The target is the Plasmid stabilization system protein.

Target sequence: MAFRVEISPSALTDAEEAFLYMQKDSSLNAEEWYNGLVNAILSLENLPNRCPLASESEEIGREIRQLIYKRYRILFSVSEEIVQVLRIRHTARDWLSSDEL

Starting nanobody, numbered sequentially along its chain: EVQLVESGGGLVQPGGSLRLSCAASGRIFRLFATAWYRQAPGKGRELVAGISRNGNTDYADSVKGRFTISRDNAKNTLYLQMNSLRPEDTAVYYCVADRGGRITIDDTDPDGLDYWGQGTLVTVSS

Modelled complex:
Amino acid sequence: MAFRVEISPSALTDAEEAFLYMQKDSSLNAEEWYNGLVNAILSLENLPNRCPLASESEEIGREIRQLIYKRYRILFSVSEEIVQVLRIRHTARDWLSSDEL
Amino acid sequence: EVQLVESGGGLVQPGGSLRLSCAASGRIFRLFATAWYRQAPGKGRELVAGISRNGNTDYADSVKGRFTISRDNAKNTLYLQMNSLRPEDTAVYYCVADRGGRITIDDTDPDGLDYWGQGTLVTVSS
Repeated sequence: MAFRVEISPSALTDAEEAFLYMQKDSSLNAEEWYNGLVNAILSLENLPNRCPLASESEEIGREIRQLIYKRYRILFSVSEEIVQVLRIRHTARDWLSSDEL
Repeated sequence: EVQLVESGGGLVQPGGSLRLSCAASGRIFRLFATAWYRQAPGKGRELVAGISRNGNTDYADSVKGRFTISRDNAKNTLYLQMNSLRPEDTAVYYCVADRGGRITIDDTDPDGLDYWGQGTLVTVSS
């Protein structure tokens, strides 16, 4: 069963900021990372529940899942036939709080 | 932030052709469904043609066989080839993008679409 993947404004901003950060070191690497990020996000159209719950889920009170891509966490929720990508956050950063969603 | 800039509008005689282009900013153009809407004077916005992130197209009945939507993900550009133009095609044409990945004739409320261009005027008259 294919899910509809929707990208939040916050997640779009997160992705752009990560790209610009990497671009400072290498435009080629940033482009390759970005293309792979898009592919990872689109993979959530299939079997998004295969991804484990993020550690923040219990404290925030929401079922938030994560997919790891190249040191970034793609944080998303699943509702009926929709995947909502909420944030894209570097693995070295602290866990999300509810006001960051 | 996504910005959309249309070009290619102008004055053309009935039966003529125009090609509209829409340059999109941002590197995640592939994640969006994109579409052309138009608004004639005194009328509401109507979907002309849509193309999903996966390349599936949908057209308003009034333009089928005459208009072709396409996109080039490498150039972040959406196109509308308009052939056999008629005076009733006169409108401001808007490039639109949606985070949900699809825009269809039957299901899409224009008020719910995420990003709109400024529009390009197409005038079809003798």

Structures and changes in binding alike are computed predictions for each variant, not measurements.

## Candidate 1: R27W

The replacement R27W puts tryptophan in the binder's CDR1. The starting design has no reliable placement on the target, so what R27 touches is unknown. The change is predicted to be tolerated, with no real gain or loss. The placement remains uncertain, and the starting design stays as the reference on which the next candidate is built.

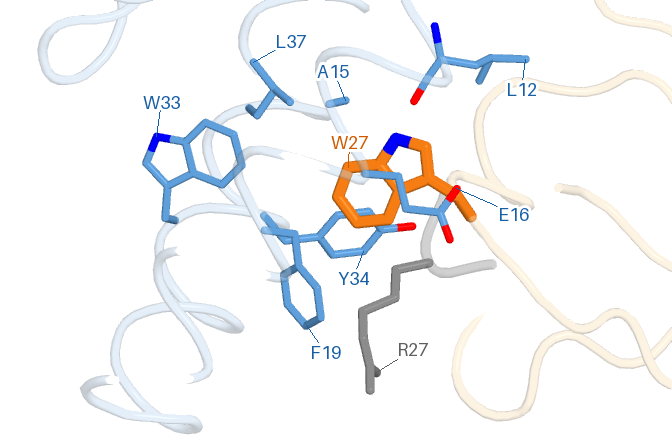
R27W near target E16, F19 and Y34, with the old side chain in gray, the new one in orange and target residues in blue. These views use one predicted model apiece and draw its polar contacts as dashes; only those that persist from model to model count as bonds in the text.

## Candidate 2: N54R

N54R replaces a CDR2 asparagine whose contacts are likewise unknown. The modelled interaction gets much stronger, and this candidate becomes the reference. The binder now has a defined pose, in which R54 lies against target L42 and forms a salt bridge with target E45. Arginine probably anchors the loop because its long stem can cover the leucine while its positive tip reaches the glutamate.

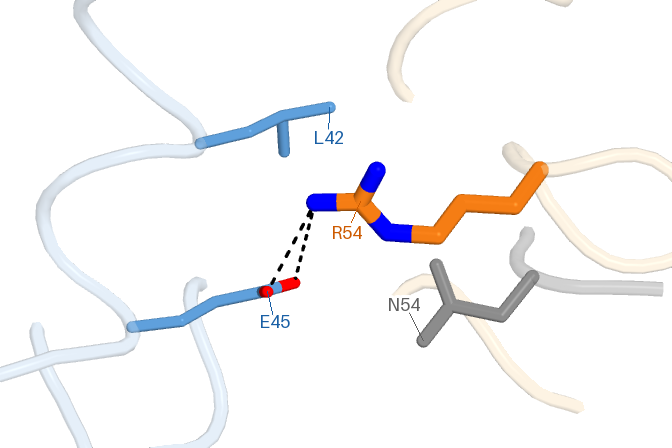
N54R beside target L42 and E45.

## Candidate 3: D98R/G100Y

D98R/G100Y alters CDR3, where D98 has no consistent target contact and G100 grazes target R4, V5 and E6. The pair is predicted to be severely damaging and is dropped. No reliable pose remains. Tyrosine may crowd the target strand, or the charge reversal may disturb the loop, but the two effects cannot be separated.

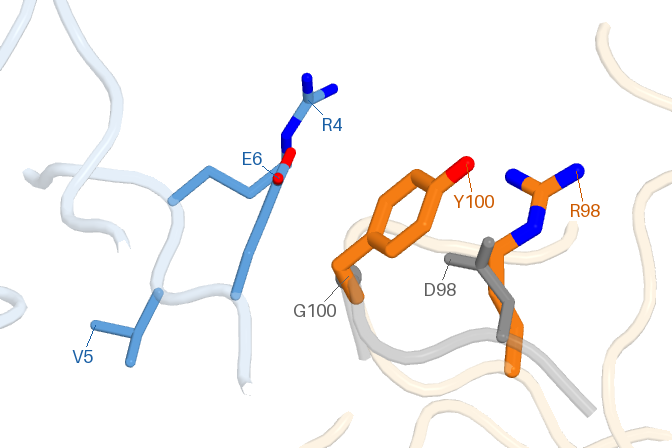
D98R/G100Y with target R4, V5 and E6.

## Candidate 4: Y115R

Y115R replaces a CDR3 tyrosine that only brushes target P9. This candidate is predicted to bind far more weakly than the reference, so Y115 stays. The binder loses its defined placement, which so light a contact does not explain. The ring may instead support the shape of the loop.

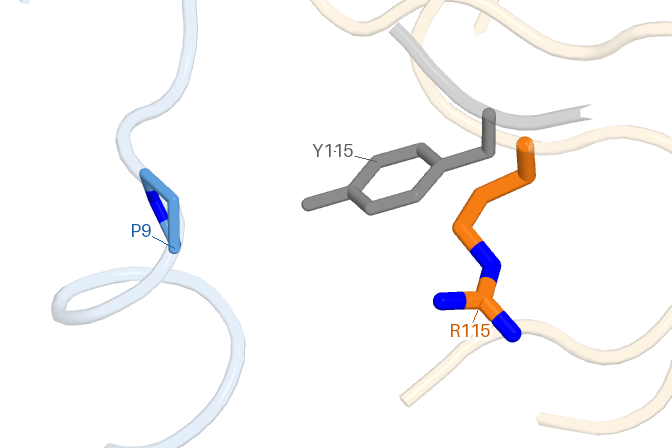
Y115R next to target P9.

## Candidate 5: R27N/F32P

R27N/F32P changes two CDR1 residues. R27 rests on target F19 and Y34, forms a salt bridge with target E31 and has a backbone hydrogen bond to Y34. F32 sits against target L12. The modelled interaction gets much weaker, and neither replacement is kept. The pose becomes uncertain. Asparagine lacks arginine's reach and charge, while proline restricts the backbone, so either could be responsible.

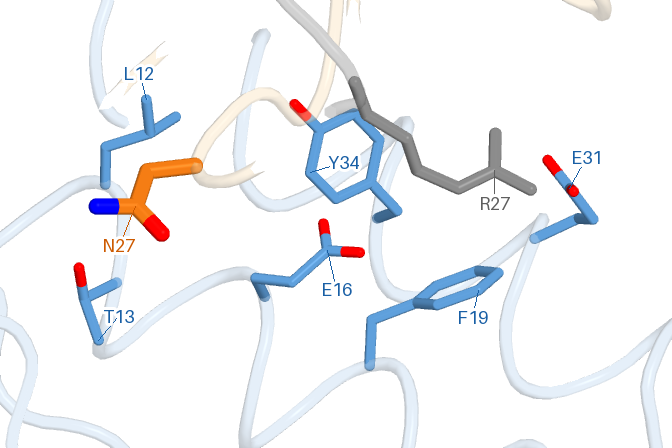
R27N laid onto the reference pose, near target F19, E31 and Y34.

## Candidate 6: R53W

R53W replaces a CDR2 arginine that hydrogen bonds to the backbone of target V5 and leans on target L42. It is predicted to be highly damaging, and the reference stands. The candidate has no dependable pose. A rigid indole could cover leucine, but probably cannot also reach the strand backbone as a flexible arginine does.

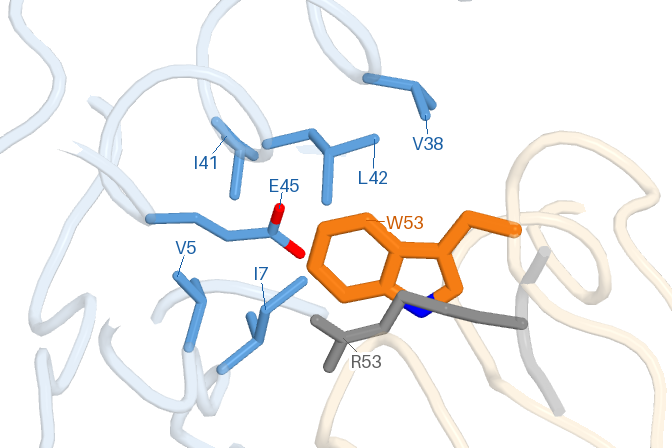
R53W among target V5, I7, L42 and E45.

## Candidate 7: R30W/L31F

R30W/L31F makes two CDR1 positions aromatic. R30 hydrogen bonds to target N35, and both R30 and L31 touch target V38. The candidate is predicted to bind more weakly and is set aside.

W30 now covers target Y34, N35 and V38, while F31 meets target I7, L12, A15, Y34, V38 and I41. However, the N35 hydrogen bond is gone, binder R27 loses its backbone bond to Y34, and binder R99 no longer packs against I7. The larger rings seem to gain hydrophobic contact at the expense of neighbouring interactions.

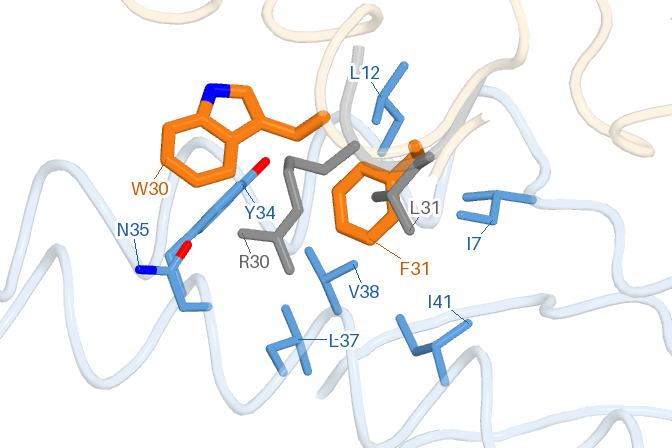
R30W/L31F with target I7, L12, Y34, N35, V38 and I41.

## Candidate 8: R27H/R30W

R27H/R30W replaces the arginine that engages target F19, E31 and Y34, and the one that engages target N35 and V38. The modelled interaction gets far weaker, so both arginines stay. No pose can be trusted. Since W30 allows a pose in candidate 7, suspicion falls on the shorter, mostly neutral H27, although it is not tested alone.

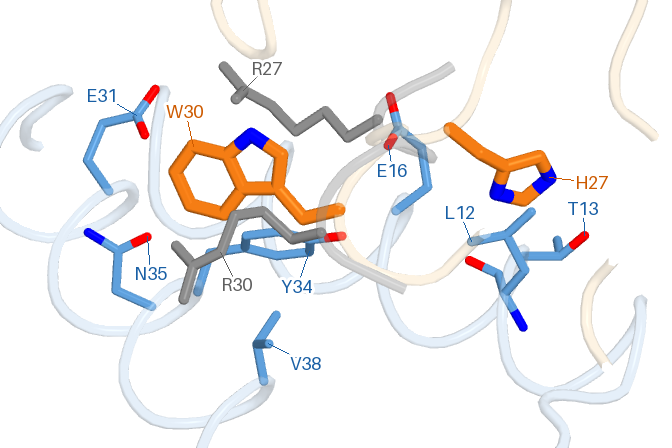
R27H/R30W laid onto the reference pose, near target E31, Y34, N35 and V38.

## Candidate 9: R27Y

R27Y changes only the arginine that lies on target F19 and Y34 and pairs with target E31. Much weaker binding is predicted, and the reference is unchanged. The binder's position is no longer clear. Tyrosine can pack against rings but cannot form a salt bridge, which suggests that charge matters here. R27W is probably tolerated in candidate 1 because that design has no settled interface to lose.

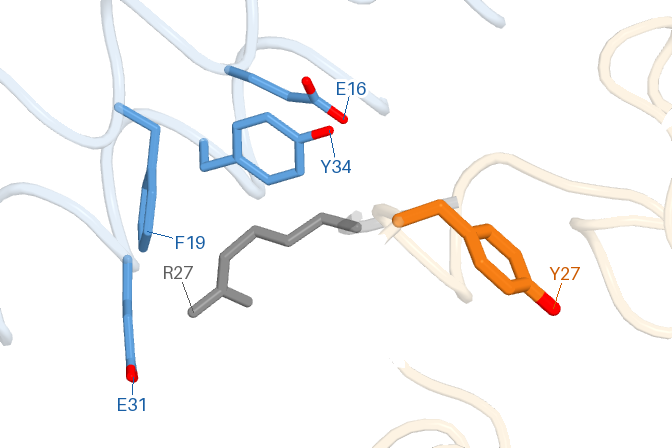
R27Y with target E16, F19, E31 and Y34.

## Candidate 10: R53S/R99P

R53S/R99P replaces R53, which contacts target V5 and L42, and R99 of CDR3, which rests on target I7. The combination is predicted to be very damaging and is discarded. It yields no reliable placement. Serine may be too short to reach the V5 backbone, and proline, which has no backbone NH, may suit the edge of a target strand poorly.

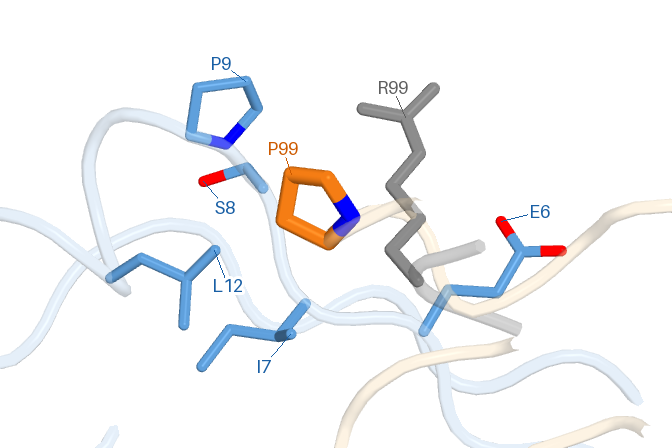
R99P beside target E6, I7, S8, P9 and L12.

## Candidate 11: R30Q/P110A

In R30Q/P110A, the outgoing R30 hydrogen bonds to target N35 and touches target V38, whereas P110 in CDR3 has no lasting target contact. The pair is predicted to be advantageous and joins N54R in the reference.

Q30 keeps both contacts and adds packing on target Y34, and binder F32 now also reaches target I7. Glutamine plausibly fits this helix well by preserving the hydrogen bond with a smaller side chain. A110 has no steady contact either, but it could contribute through loop shape.

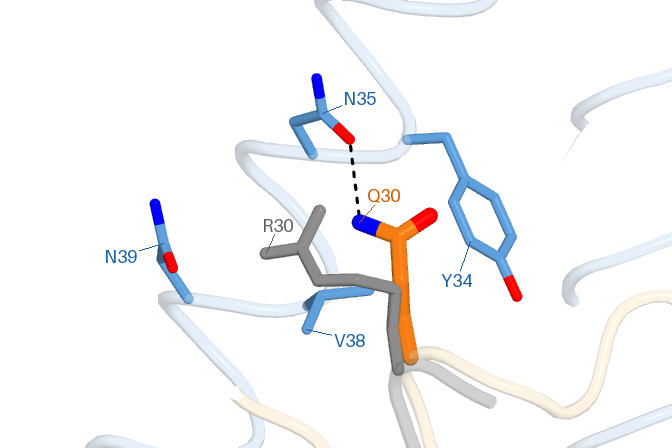
R30Q with target Y34, N35, V38 and N39.

## Candidate 12: I28M/R53S

I28M/R53S spans CDR1 and CDR2. I28 sits on target L12. R53 contacts target V5 and L42, and in this reference also forms a salt bridge with target E45. The modelled interaction weakens sharply, and neither change is carried forward. The pose is unresolved, as in the other candidate with R53S. That points to the serine, without clearing the methionine.

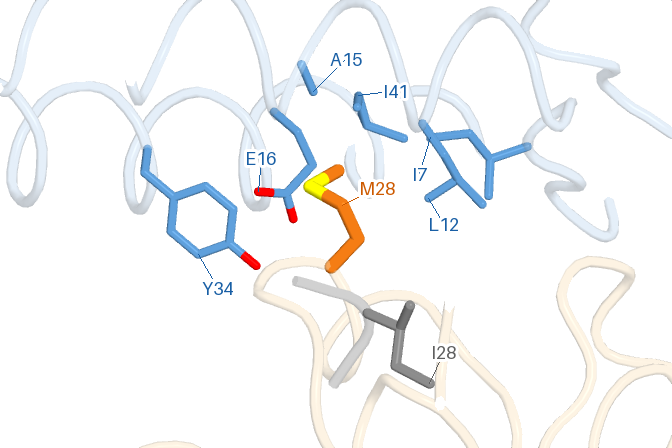
I28M near target I7, L12, A15 and Y34.

## Candidate 13: R53F/R102N

R53F/R102N replaces the arginine spanning target V5, L42 and E45, and a CDR3 arginine close to the like charge of target R4. This candidate is predicted to bind much more weakly and is not kept.

The binder adopts a different pose, with F53 on target E16, F19 and Y34, and N102 just grazing target E31. Any relief of charge repulsion appears to be outweighed, perhaps by the loss of R53's polar contacts.

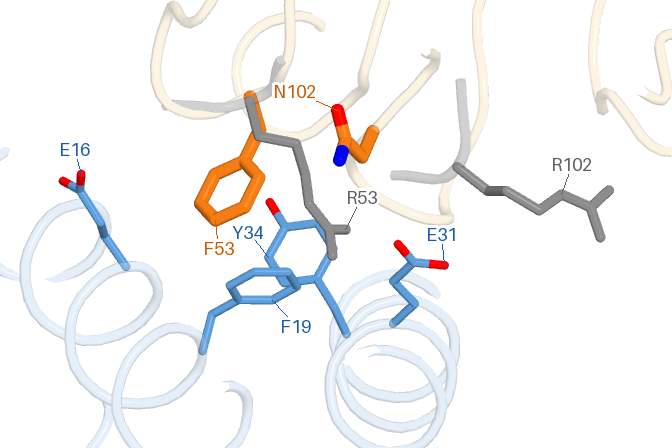
R53F/R102N with the old binder laid onto the new pose, near target E16, F19, E31 and Y34.

## Candidate 14: Q30H/R53F

Q30H/R53F changes the glutamine on target Y34, N35 and V38, along with the arginine on target V5, L42 and E45. Predicted binding falls steeply, so the reference holds. No dependable pose emerges. Phenylalanine's side chain offers neither a hydrogen bond nor a charge, a likely cause, though histidine's share is unknown.

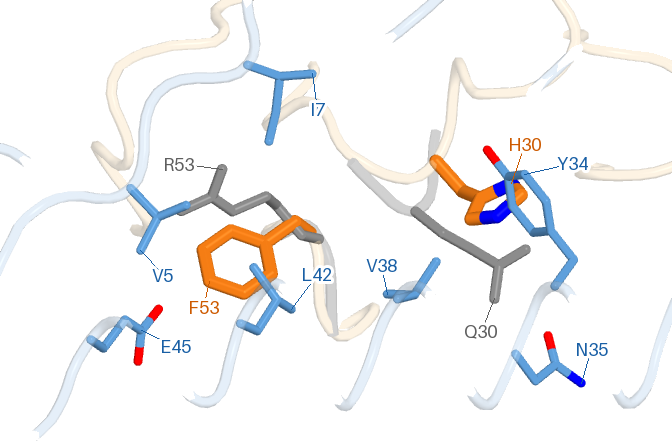
Q30H/R53F laid onto the reference pose, with target V5, Y34, N35, L42 and E45.

## Candidate 15: I28V/F32L

I28V/F32L puts smaller hydrophobic residues into CDR1, where I28 touches target L12 and F32 touches target I7 and L12. The candidate is predicted to bind more tightly, and both replacements enter the reference.

V28 only skims target Y34, and L32 retains L12. Nearby, binder R27 gains a backbone hydrogen bond to target E16, and binder L31 exchanges target I41 for L12 and Y34. Binder R53 loses its salt bridge to target E45. Together, the smaller side chains may let CDR1 settle better against the helices.

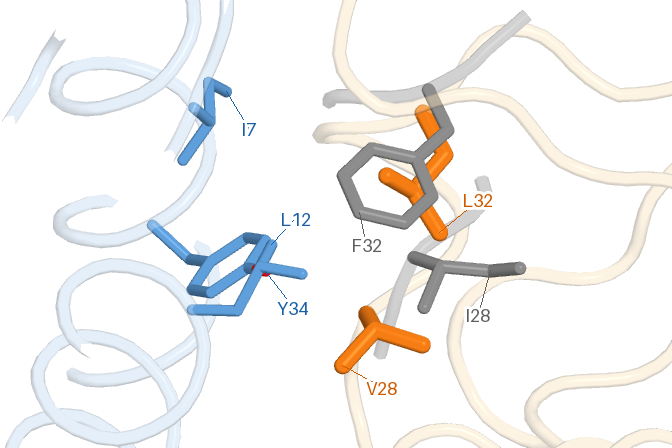
I28V/F32L with target I7, L12 and Y34.

## Candidate 16: R53Q

R53Q replaces the arginine that bonds to the backbone of target V5 and lies on target L42. The modelled interaction gets weaker, and R53 is retained. Q53 still touches L42, but the V5 hydrogen bond disappears, as does the bond from binder R27 to target E16. Packing alone seems insufficient here, consistent with the tryptophan, serine and phenylalanine candidates.

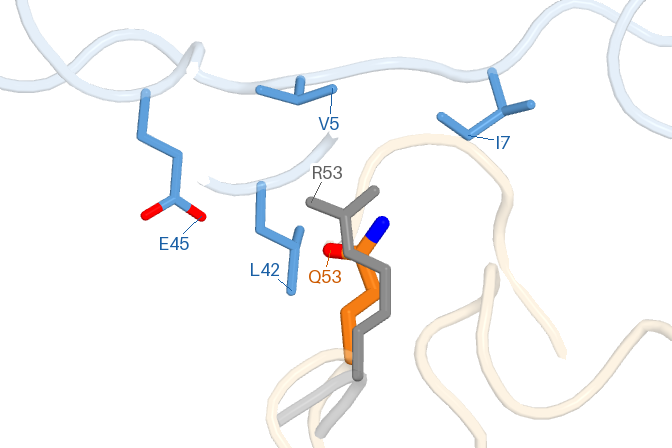
R53Q with target V5, I7, L42 and E45.

## The final design

The best design is candidate 15, which carries I28V/R30Q/F32L/N54R/P110A. It has a confidently modelled interface and is predicted to bind far more tightly than the starting nanobody.

Final sequence: EVQLVESGGGLVQPGGSLRLSCAASGRVFQLLATAWYRQAPGKGRELVAGISRRGNTDYADSVKGRFTISRDNAKNTLYLQMNSLRPEDTAVYYCVADRGGRITIDDTDADGLDYWGQGTLVTVSS

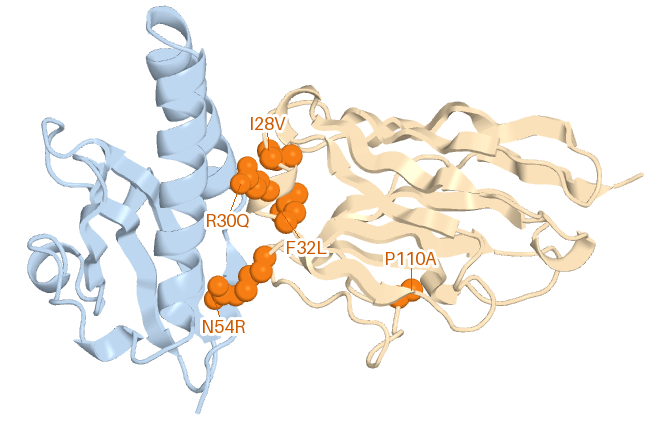
The final complex, with the target in pale blue, the binder in pale orange and side chains that differ from the start as orange spheres.

## What this target wants from a binder

The predictions favor arginines around a hydrophobic target surface, each combining packing with a polar bond. Binder R54, the only replacement to bring a gain alone, covers target L42 and pairs with E45. Binder R53 links target L42 to the V5 backbone, and binder R27 lies on target F19 and Y34 while pairing with E31. In the final model, binder R99 pairs with target E6, hydrogen bonds to the I7 backbone and packs against I7, P9 and L12.

In the middle, the predictions favor moderate size: valine at binder position 28, leucines at 31 and 32 against target L12, and a glutamine at 30 that bonds to target N35. These preferences come from paired replacements, so each is less certain individually.

The predictions argue against replacing binder R27 or R53, adding large rings at 30 and 31 together, or introducing Y115R or D98R/G100Y, although those CDR3 sites hardly touch the target. Prolines at 32 and 99 appear only in damaging pairs. Like charges remain between binder R102 and target R4, and between binder D114 and target E6, but no candidate shows that removing them helps.